A tryptophan on one of the target's helices was the most distinctive residue of this site, lying beside a stretch of leucines and glycines with charged residues at its edges. The target was TsaB from Ferrovum, the dimerization subunit of the tRNA threonylcarbamoyltransferase complex.

Target sequence: MTTTTFLALEFSTPLASVAVCHQNHVLASLEDSQPSPSERLWQQLHEVLHHSGKSLANLDAIAFGAGPGGFTGVRLACGIAQGLALSLKIPLFPVSTLECLTLTVPPSRVVTLLDARMNQVYLAAYDTTADGWSCVLEPRLCGPHDLPDLPSGDWIGVGSGAELWHELLRQRWPHQWQGVIPGQVPHATQIAQLARLRLENGSDQGVEARQAQPLYLRQRVALTRAERGK

Starting 79-residue minibinder: MVITLTEEELQKKLDEIKKKHPDLEPVFLSIELEDDDDGDEDLVLSSKWKTKSGKITVTIYVVYNLSEGKFKEYKLEIE

The two are predicted to dock like this:
Amino acid sequence: MTTTTFLALEFSTPLASVAVCHQNHVLASLEDSQPSPSERLWQQLHEVLHHSGKSLANLDAIAFGAGPGGFTGVRLACGIAQGLALSLKIPLFPVSTLECLTLTVPPSRVVTLLDARMNQVYLAAYDTTADGWSCVLEPRLCGPHDLPDLPSGDWIGVGSGAELWHELLRQRWPHQWQGVIPGQVPHATQIAQLARLRLENGSDQGVEARQAQPLYLRQRVALTRAERGK
Amino acid sequence: MVITLTEEELQKKLDEIKKKHPDLEPVFLSIELEDDDDGDEDLVLSSKWKTKSGKITVTIYVVYNLSEGKFKEYKLEIE
């Protein structure tokens, strides 16, 4: 019987969220769209655990939004998740924020796009229809003139980047693009759900705390060569 | 007394403590942001663990440099 309790953190966008989930049920979640000092953050963690009826000792795993997304927020989620998992000796589940957006819509062919600023987007594409789930375009950073080809089929857009670039995307994929479902953002409940599904189907057992890393599509690639001089 | 350890030393020490006191459970978590000596922000996570009797308290401090995305310091306190 799958009785896993997840704590999940998602801080990659201005809407920060935490959740405690048991099996396929959200026991509690909290959201915060204001700047959060450290005191308010750990109060949110204590409050979500209290509302869930679970203690730190009851946690079996921690999931976190690994990005791509806001640099400081992704690092904060990763650092908190790693520190907790190190102390609790439980596995971590880094989850792509682009992938978790697929859970905001019914099974479909979906392009997930997040505003990456500087006239760019983070982009991935997934087919979540009846034969299971597949990644059709791996996560990448795209400018307005280097959008990839999209396979045949009817594709919908989800995420802040899709809303931002809806005309550009329609022009780029005139035979495939069906439009944008607005208002969808990454959330800790989706992070937990995706981590749980991967654990239940055997595709991911999690990682040890010190091995978890954010998904760096912009800063990591650009800084890798510069960081070697440190 | 608060001692500063490497990650490997911390894990070894925690294993010894948990073997000696198998009823240790985590009871408290604190998260703080601090400026370090270089002006960078550090995330300081502390967790307290207690035996059921309350006679032993272990506090684990983990310091994470936010700008580098790396752990830089591990501290342990046993009371």

All structures and effects on binding were computed, not measured. The binder began with its strands lying across the target's helices, and its first helix reaching the target's Lys89 and Arg210. Every mutation below was made in the binder, on the best design so far, and judged against that design.

## Design 1: Leu29Val

Leu29Val, in the first strand, raised predicted affinity. The leucine had packed against the target's Leu56 and Leu84 and made a backbone hydrogen bond to its His46. Valine kept the packing, though the hydrogen bond was not seen in this model, so the contacts did not explain the gain. Valine's preference for strands may have helped. The mutation was kept.

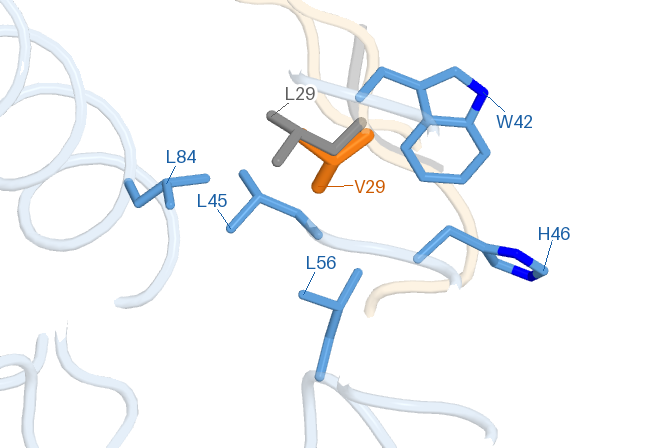
Leu29Val near the target's Trp42, His46, Leu56 and Leu84, with the old side chain in gray, the new one in orange and target residues in blue. Only one of the repeated predictions is pictured each time, with dashes for its possible hydrogen bonds; only those that persist from model to model count as bonds in the text.

## Design 2: Asp15Gln, Phe28Arg and Trp49Met

With Asp15Gln, Phe28Arg and Trp49Met together, the design underperformed in silico. In the binder's helix, neutral Gln15 lost the salt bridge to the target's Lys89. On the strands, Arg28 gave up packing on the target's Trp42 and only grazed Leu56, while Met49 left the target's Leu88 and hardly reached Ser87. The binder's Leu10 gained contact with the target's Leu86, apparently too little to compensate. No single mutation could be blamed, and all were dropped.

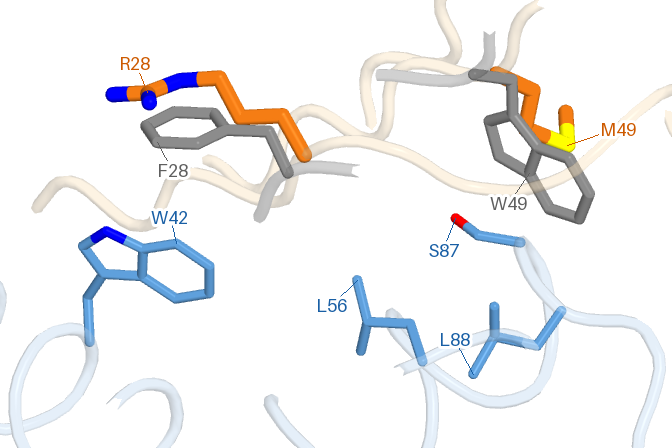
Phe28Arg and Trp49Met with the target's Trp42, Leu56, Ser87 and Leu88.

## Design 3: Ser67Asp and Gly69Ser

Predicted affinity rose with Ser67Asp, in a loop, and Gly69Ser, in the fourth strand. Ser67's backbone hydrogen bond to the target's Arg75 gave way to a glancing contact, and position 69 went from brushing Arg75 to brushing the target's Tyr216. Elsewhere, the binder's Glu25 and Phe71 picked up the target's Ala57 and Ala209, respectively. A negative charge near an arginine plausibly helped, although this model showed no salt bridge there. Both mutations were carried forward.

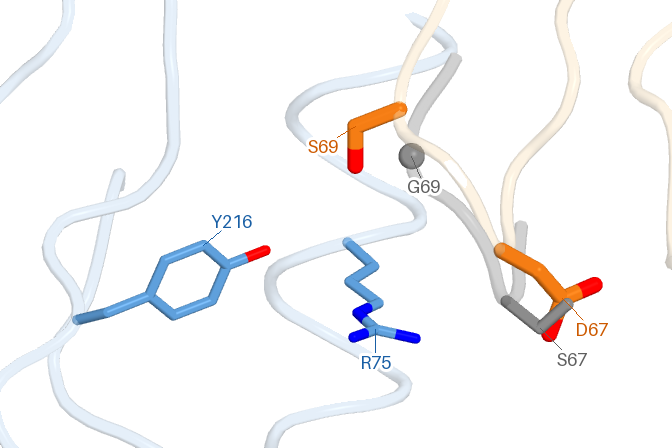
Ser67Asp and Gly69Ser beside the target's Arg75 and Tyr216.

## Design 4: Glu7Ile, Glu25Gly and Leu66Phe

Combining Glu7Ile, Glu25Gly and Leu66Phe made predicted affinity fall sharply, and the binder could no longer be placed reliably. Glu7 had formed a salt bridge with the target's Arg210 and touched Leu86, while the binder's Glu25 and Leu66 had rested on the target's Ala57 and Leu76. Lost charge pairing, a floppier strand or a crowded loop could each have contributed. The set was discarded.

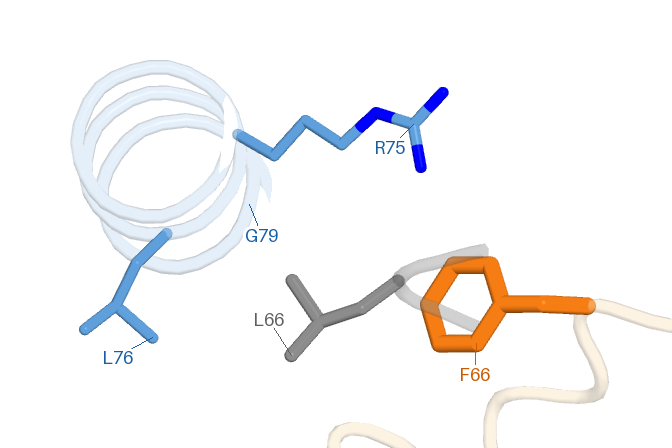
Leu66Phe laid onto the earlier design's pose, with the target's Arg75, Leu76 and Gly79.

## Design 5: Ser30Glu

Ser30Glu, in the first strand, left predicted affinity essentially unchanged. Serine and glutamate both only skimmed the target's Trp42, so the added length and charge seemed to find no partner. Serine stayed.

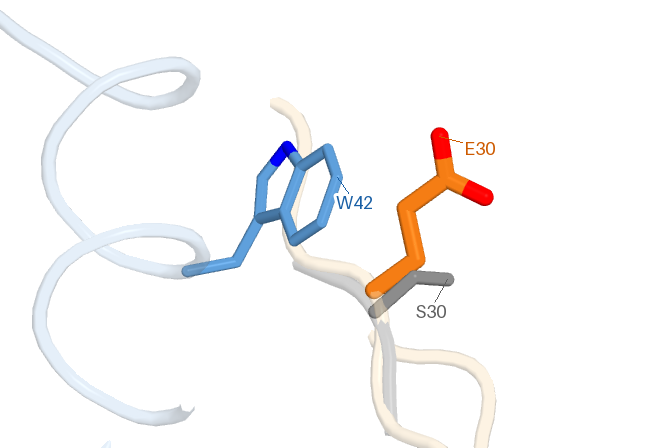
Ser30Glu next to the target's Trp42.

## Design 6: Val29Ile and Leu45Pro

The design carrying Val29Ile and Leu45Pro underperformed by a wide margin in silico and yielded no trustworthy complex. Val29 had been nestled among the target's Leu45, His46, Leu56 and Leu84. The binder's own Leu45, in the second strand, had covered the target's Gly83 and Leu84. Proline was the likelier culprit because it lacks the backbone NH that strand pairing needs, but neither mutation was tested alone. Neither was kept.

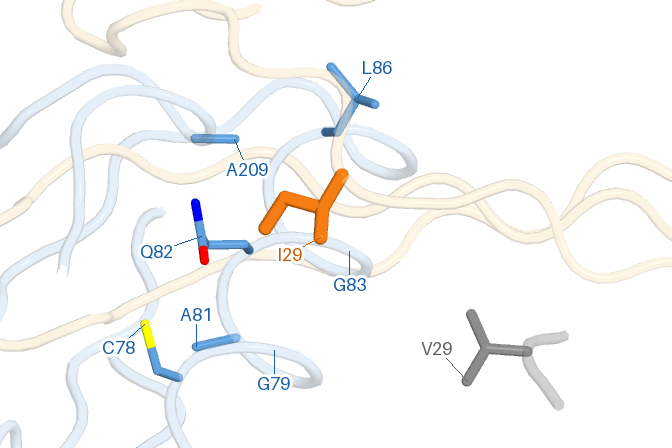
Val29Ile laid onto the earlier design's pose, with target residues including Gly79, Gln82, Gly83 and Leu86.

## Design 7: Trp49Tyr

Predicted affinity held about level with Trp49Tyr, in the second strand. Tryptophan had packed on the target's Leu88, whereas tyrosine hydrogen-bonded to the backbone of the target's Ser87. The binder's Ser47 also gained a hydrogen bond to Ser87. It looked like an even trade of nonpolar for polar contact, and tryptophan remained.

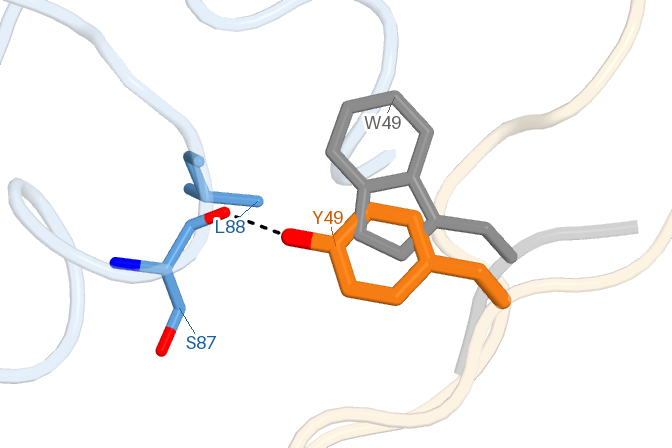
Trp49Tyr with the target's Ser87 and Leu88.

## Design 8: Phe71Ser

Phe71Ser, in the fourth strand, lowered predicted affinity. The ring had spanned the target's Gln82, Gly83, Leu86, Ala209 and Arg210, but serine only just reached Gln82. Other contacts shifted both ways: the binder's Val62 lost the target's Leu86, for example, while its Leu45 gained the target's Ile80. A small polar side chain probably left too much of this patch uncovered, so Phe71 was retained.

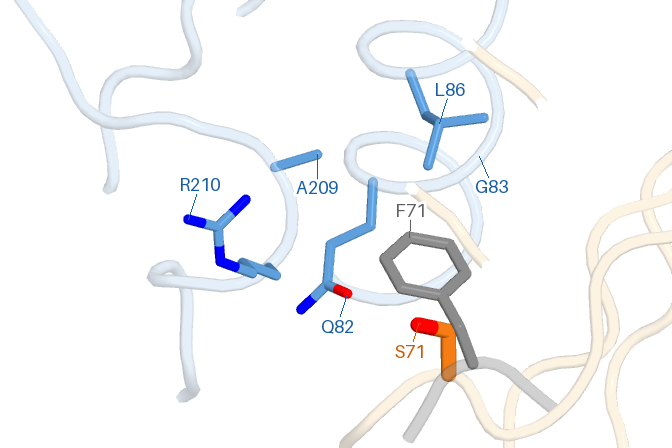
Phe71Ser against the target's Gln82, Gly83, Leu86, Ala209 and Arg210.

## Design 9: Pro26Val

Predicted affinity fell with Pro26Val, in the first strand. Both residues packed on the target's Leu56, Ala57 and Leu88, so the contacts offered no explanation. Proline's rigid ring may have held the backbone in a useful shape, and it stayed.

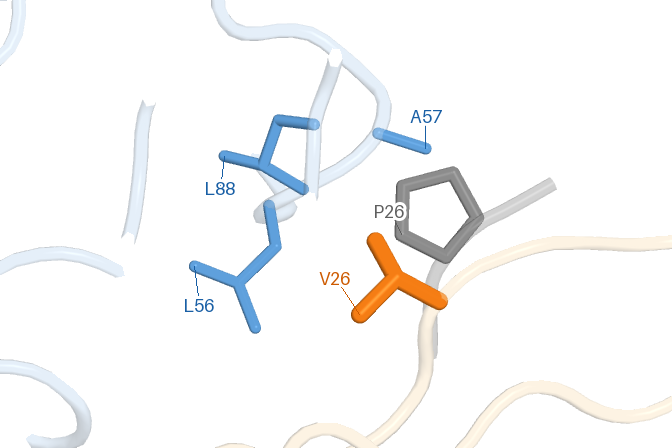
Pro26Val with the target's Leu56, Ala57 and Leu88.

## Design 10: Ile31Phe

The Ile31Phe design outperformed the best design so far in silico. From the first strand, isoleucine had packed only on the target's Ile80. Phenylalanine kept that contact and extended to the target's Leu41 and Trp42, suggesting that the larger ring filled hydrophobic space between the helices. It was adopted.

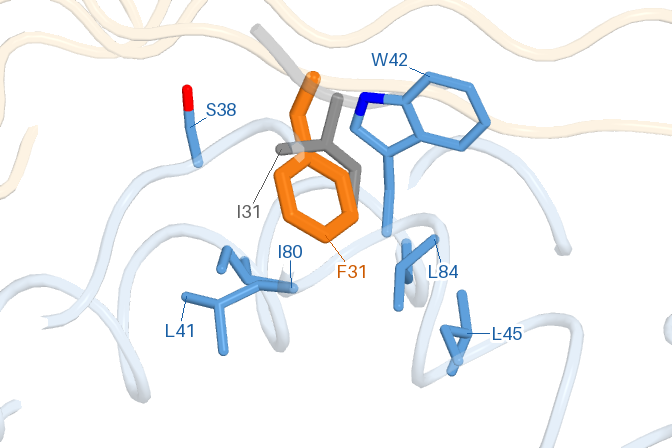
Ile31Phe among target residues including Leu41, Trp42 and Ile80.

## Design 11: Phe28Glu

Phe28Glu, in the same strand, brought predicted affinity down. Phenylalanine had lain against the rings of the target's Trp42 and His46, while glutamate made only marginal contact with His46 and Leu56. Arginine had also lost Trp42 in design 2, so this spot appeared to prefer an aromatic face to either charge. Phe28 was left in place.

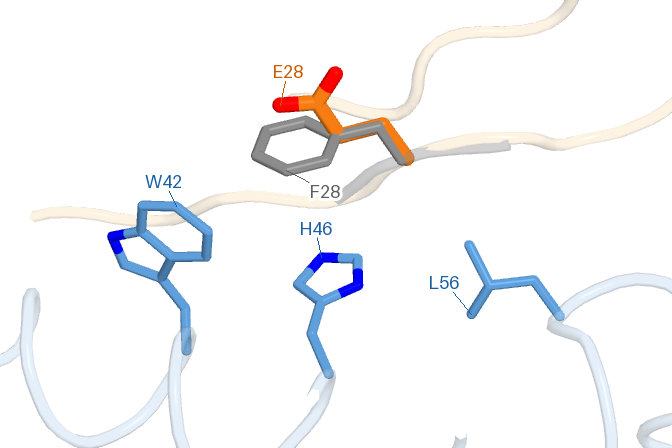
Phe28Glu near the target's Trp42, His46 and Leu56.

## Design 12: Val29Phe, Val62Leu and Glu68Lys

Together, Val29Phe, Val62Leu and Glu68Lys lifted predicted affinity. Phe29 kept the backbone hydrogen bond to the target's His46 and the packing on Leu84, while exchanging Leu56 for Gly83. In the third strand, Leu62 added the target's Gly83 to valine's contact with Leu86. Loop position 68 had no lasting target contact with either charge, and several contacts elsewhere came and went.

Glycine leaves a hollow on a helix surface, so larger nonpolar side chains may have fitted better there. The credit could not be divided, and all three mutations were kept.

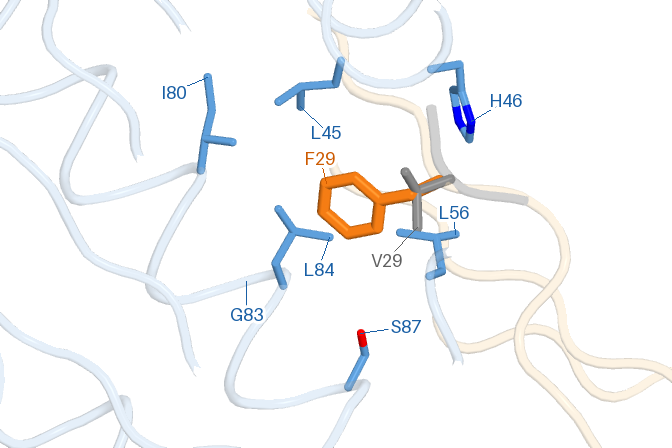
Val29Phe with target residues including His46, Leu56, Gly83 and Leu84.

## Design 13: Tyr64Ile

Predicted affinity rose on introducing Tyr64Ile in the third strand. Isoleucine packed on the target's Gly79 and Gln82 as tyrosine had, but lost the hydrogen bond to Gln82. Meanwhile, the binder's Phe29 left the target's Gly83 and settled against its Leu45, His46 and Leu56, and the binder's Leu43 lost the target's Leu76. The more compact side chain may have let the sheet seat better. Ile64 was carried forward.

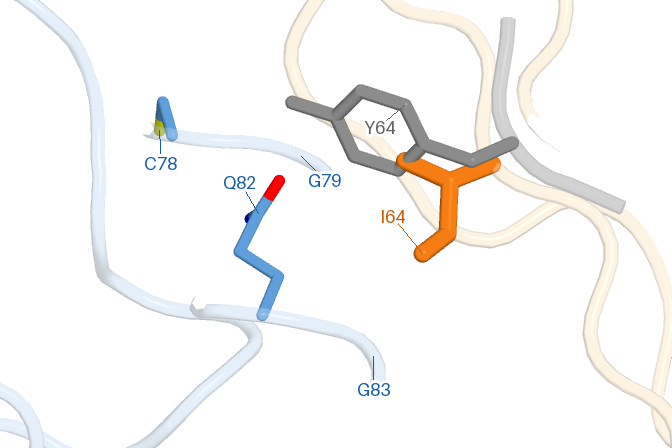
Tyr64Ile over the target's Cys78, Gly79, Gln82 and Gly83.

## Design 14: Trp49Leu

Trp49Leu made no real difference to predicted affinity. Tryptophan's hydrogen bond to the target's Ser87 and packing on Leu88 both disappeared, leaving leucine without a stable contact, while the binder's Phe29 gained the target's Trp42. Taken with the tyrosine result, this suggested that position 49 contributed little. The mutation was not adopted.

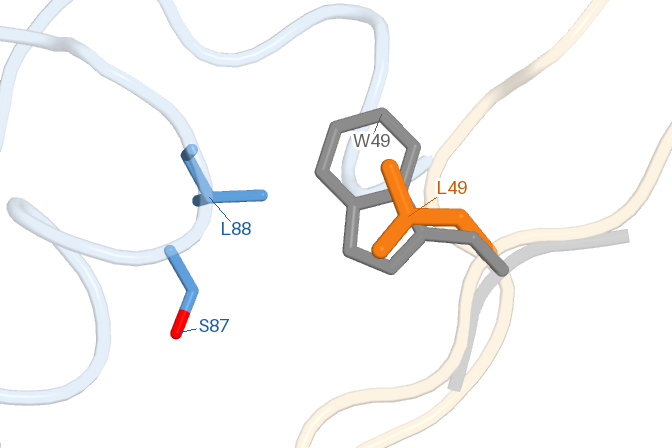
Trp49Leu beside the target's Ser87 and Leu88.

## Design 15: Leu66Ile

With Leu66Ile in the loop, the design performed about the same in silico. Isoleucine held on to the target's Arg75 but lost Leu76, which the binder's Leu33 picked up, perhaps in compensation. The binder's Phe29 also gained the target's Trp42, and its Trp49 lost the hydrogen bond to the target's Ser87. Leu66 stayed.

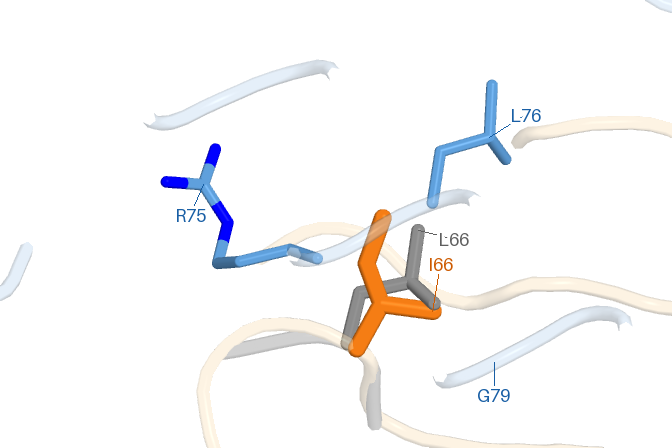
Leu66Ile with the target's Arg75, Leu76 and Gly79.

## Design 16: Phe29His and Leu33Phe

Pairing Phe29His with Leu33Phe, both in the first strand, caused predicted affinity to fall. His29 kept the target's Leu56 and Leu84 and gained Trp42, but lost the target's Leu45 and His46, including the backbone hydrogen bond. Phe33 packed on the target's Ser38 and Leu76, which leucine had only grazed. Among other losses, the binder's Glu41 gave up its salt bridge to the target's Arg75. A polar ring among leucines was a plausible cost, though Phe33 could have shared the blame. Both were dropped.

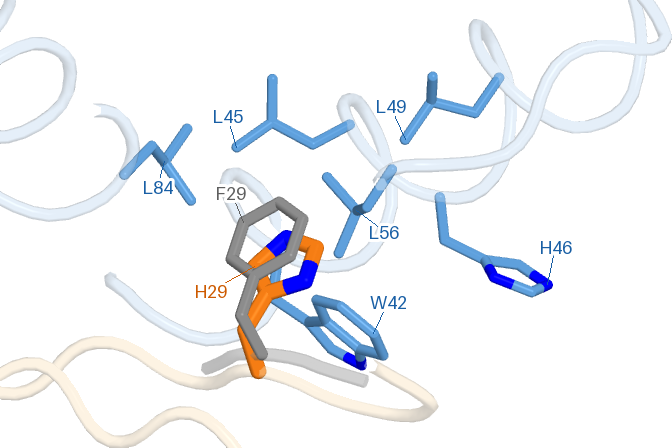
Phe29His among target residues including Trp42, Leu45, His46, Leu56 and Leu84.

## The resulting binder

Design 13 was the best overall. It far outperformed the starting design in silico, with a confidently predicted interface, and carried Leu29Phe, Ile31Phe, Val62Leu, Tyr64Ile, Ser67Asp, Glu68Lys and Gly69Ser.

Final sequence: MVITLTEEELQKKLDEIKKKHPDLEPVFFSFELEDDDDGDEDLVLSSKWKTKSGKITVTIYLVINLDKSKFKEYKLEIE

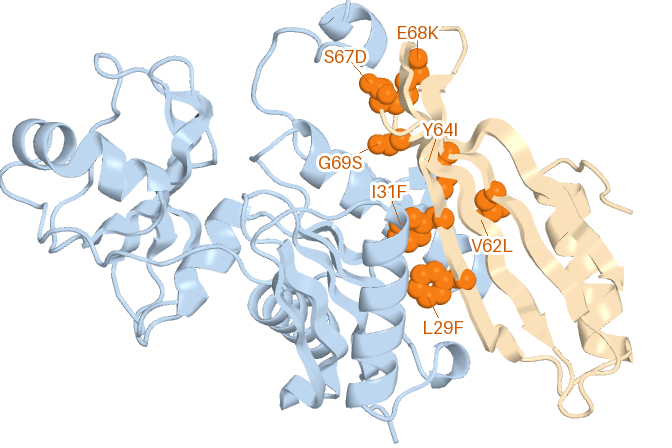
The whole final complex, with the target in pale blue, the binder in pale orange and side chains that differ from the start as orange spheres.

## What this target wanted

The predictions favored a hydrophobic sheet face with aromatic anchors: the binder's Phe28 and Phe31 around the target's Trp42, and its Phe71 across the patch from Gln82 and Leu86 to Ala209 and Arg210. Binder position 29 did best with a nonpolar side chain against the target's Leu56 and Leu84, and proline beat valine at position 26. Aliphatic residues at binder positions 43, 45, 62 and 64 covered the target's Gly79 and Gly83, with isoleucine preferred to tyrosine at 64.

Around the rim, the final model paired the binder's Glu7, Asp15 and Asp35 with the target's Arg210, Lys89 and Arg225, respectively, and its Glu41 and Asp67 with the target's Arg75, although none of these pairs was tested alone. Binder positions 30, 49 and 66 tolerated the single substitutions tried.

The predictions argued against putting a charge at binder position 28 or shrinking Phe71 to serine. Less certainly, since these came in combinations, they also disfavored histidine at 29, proline at 45 and removing acidic side chains from the rim.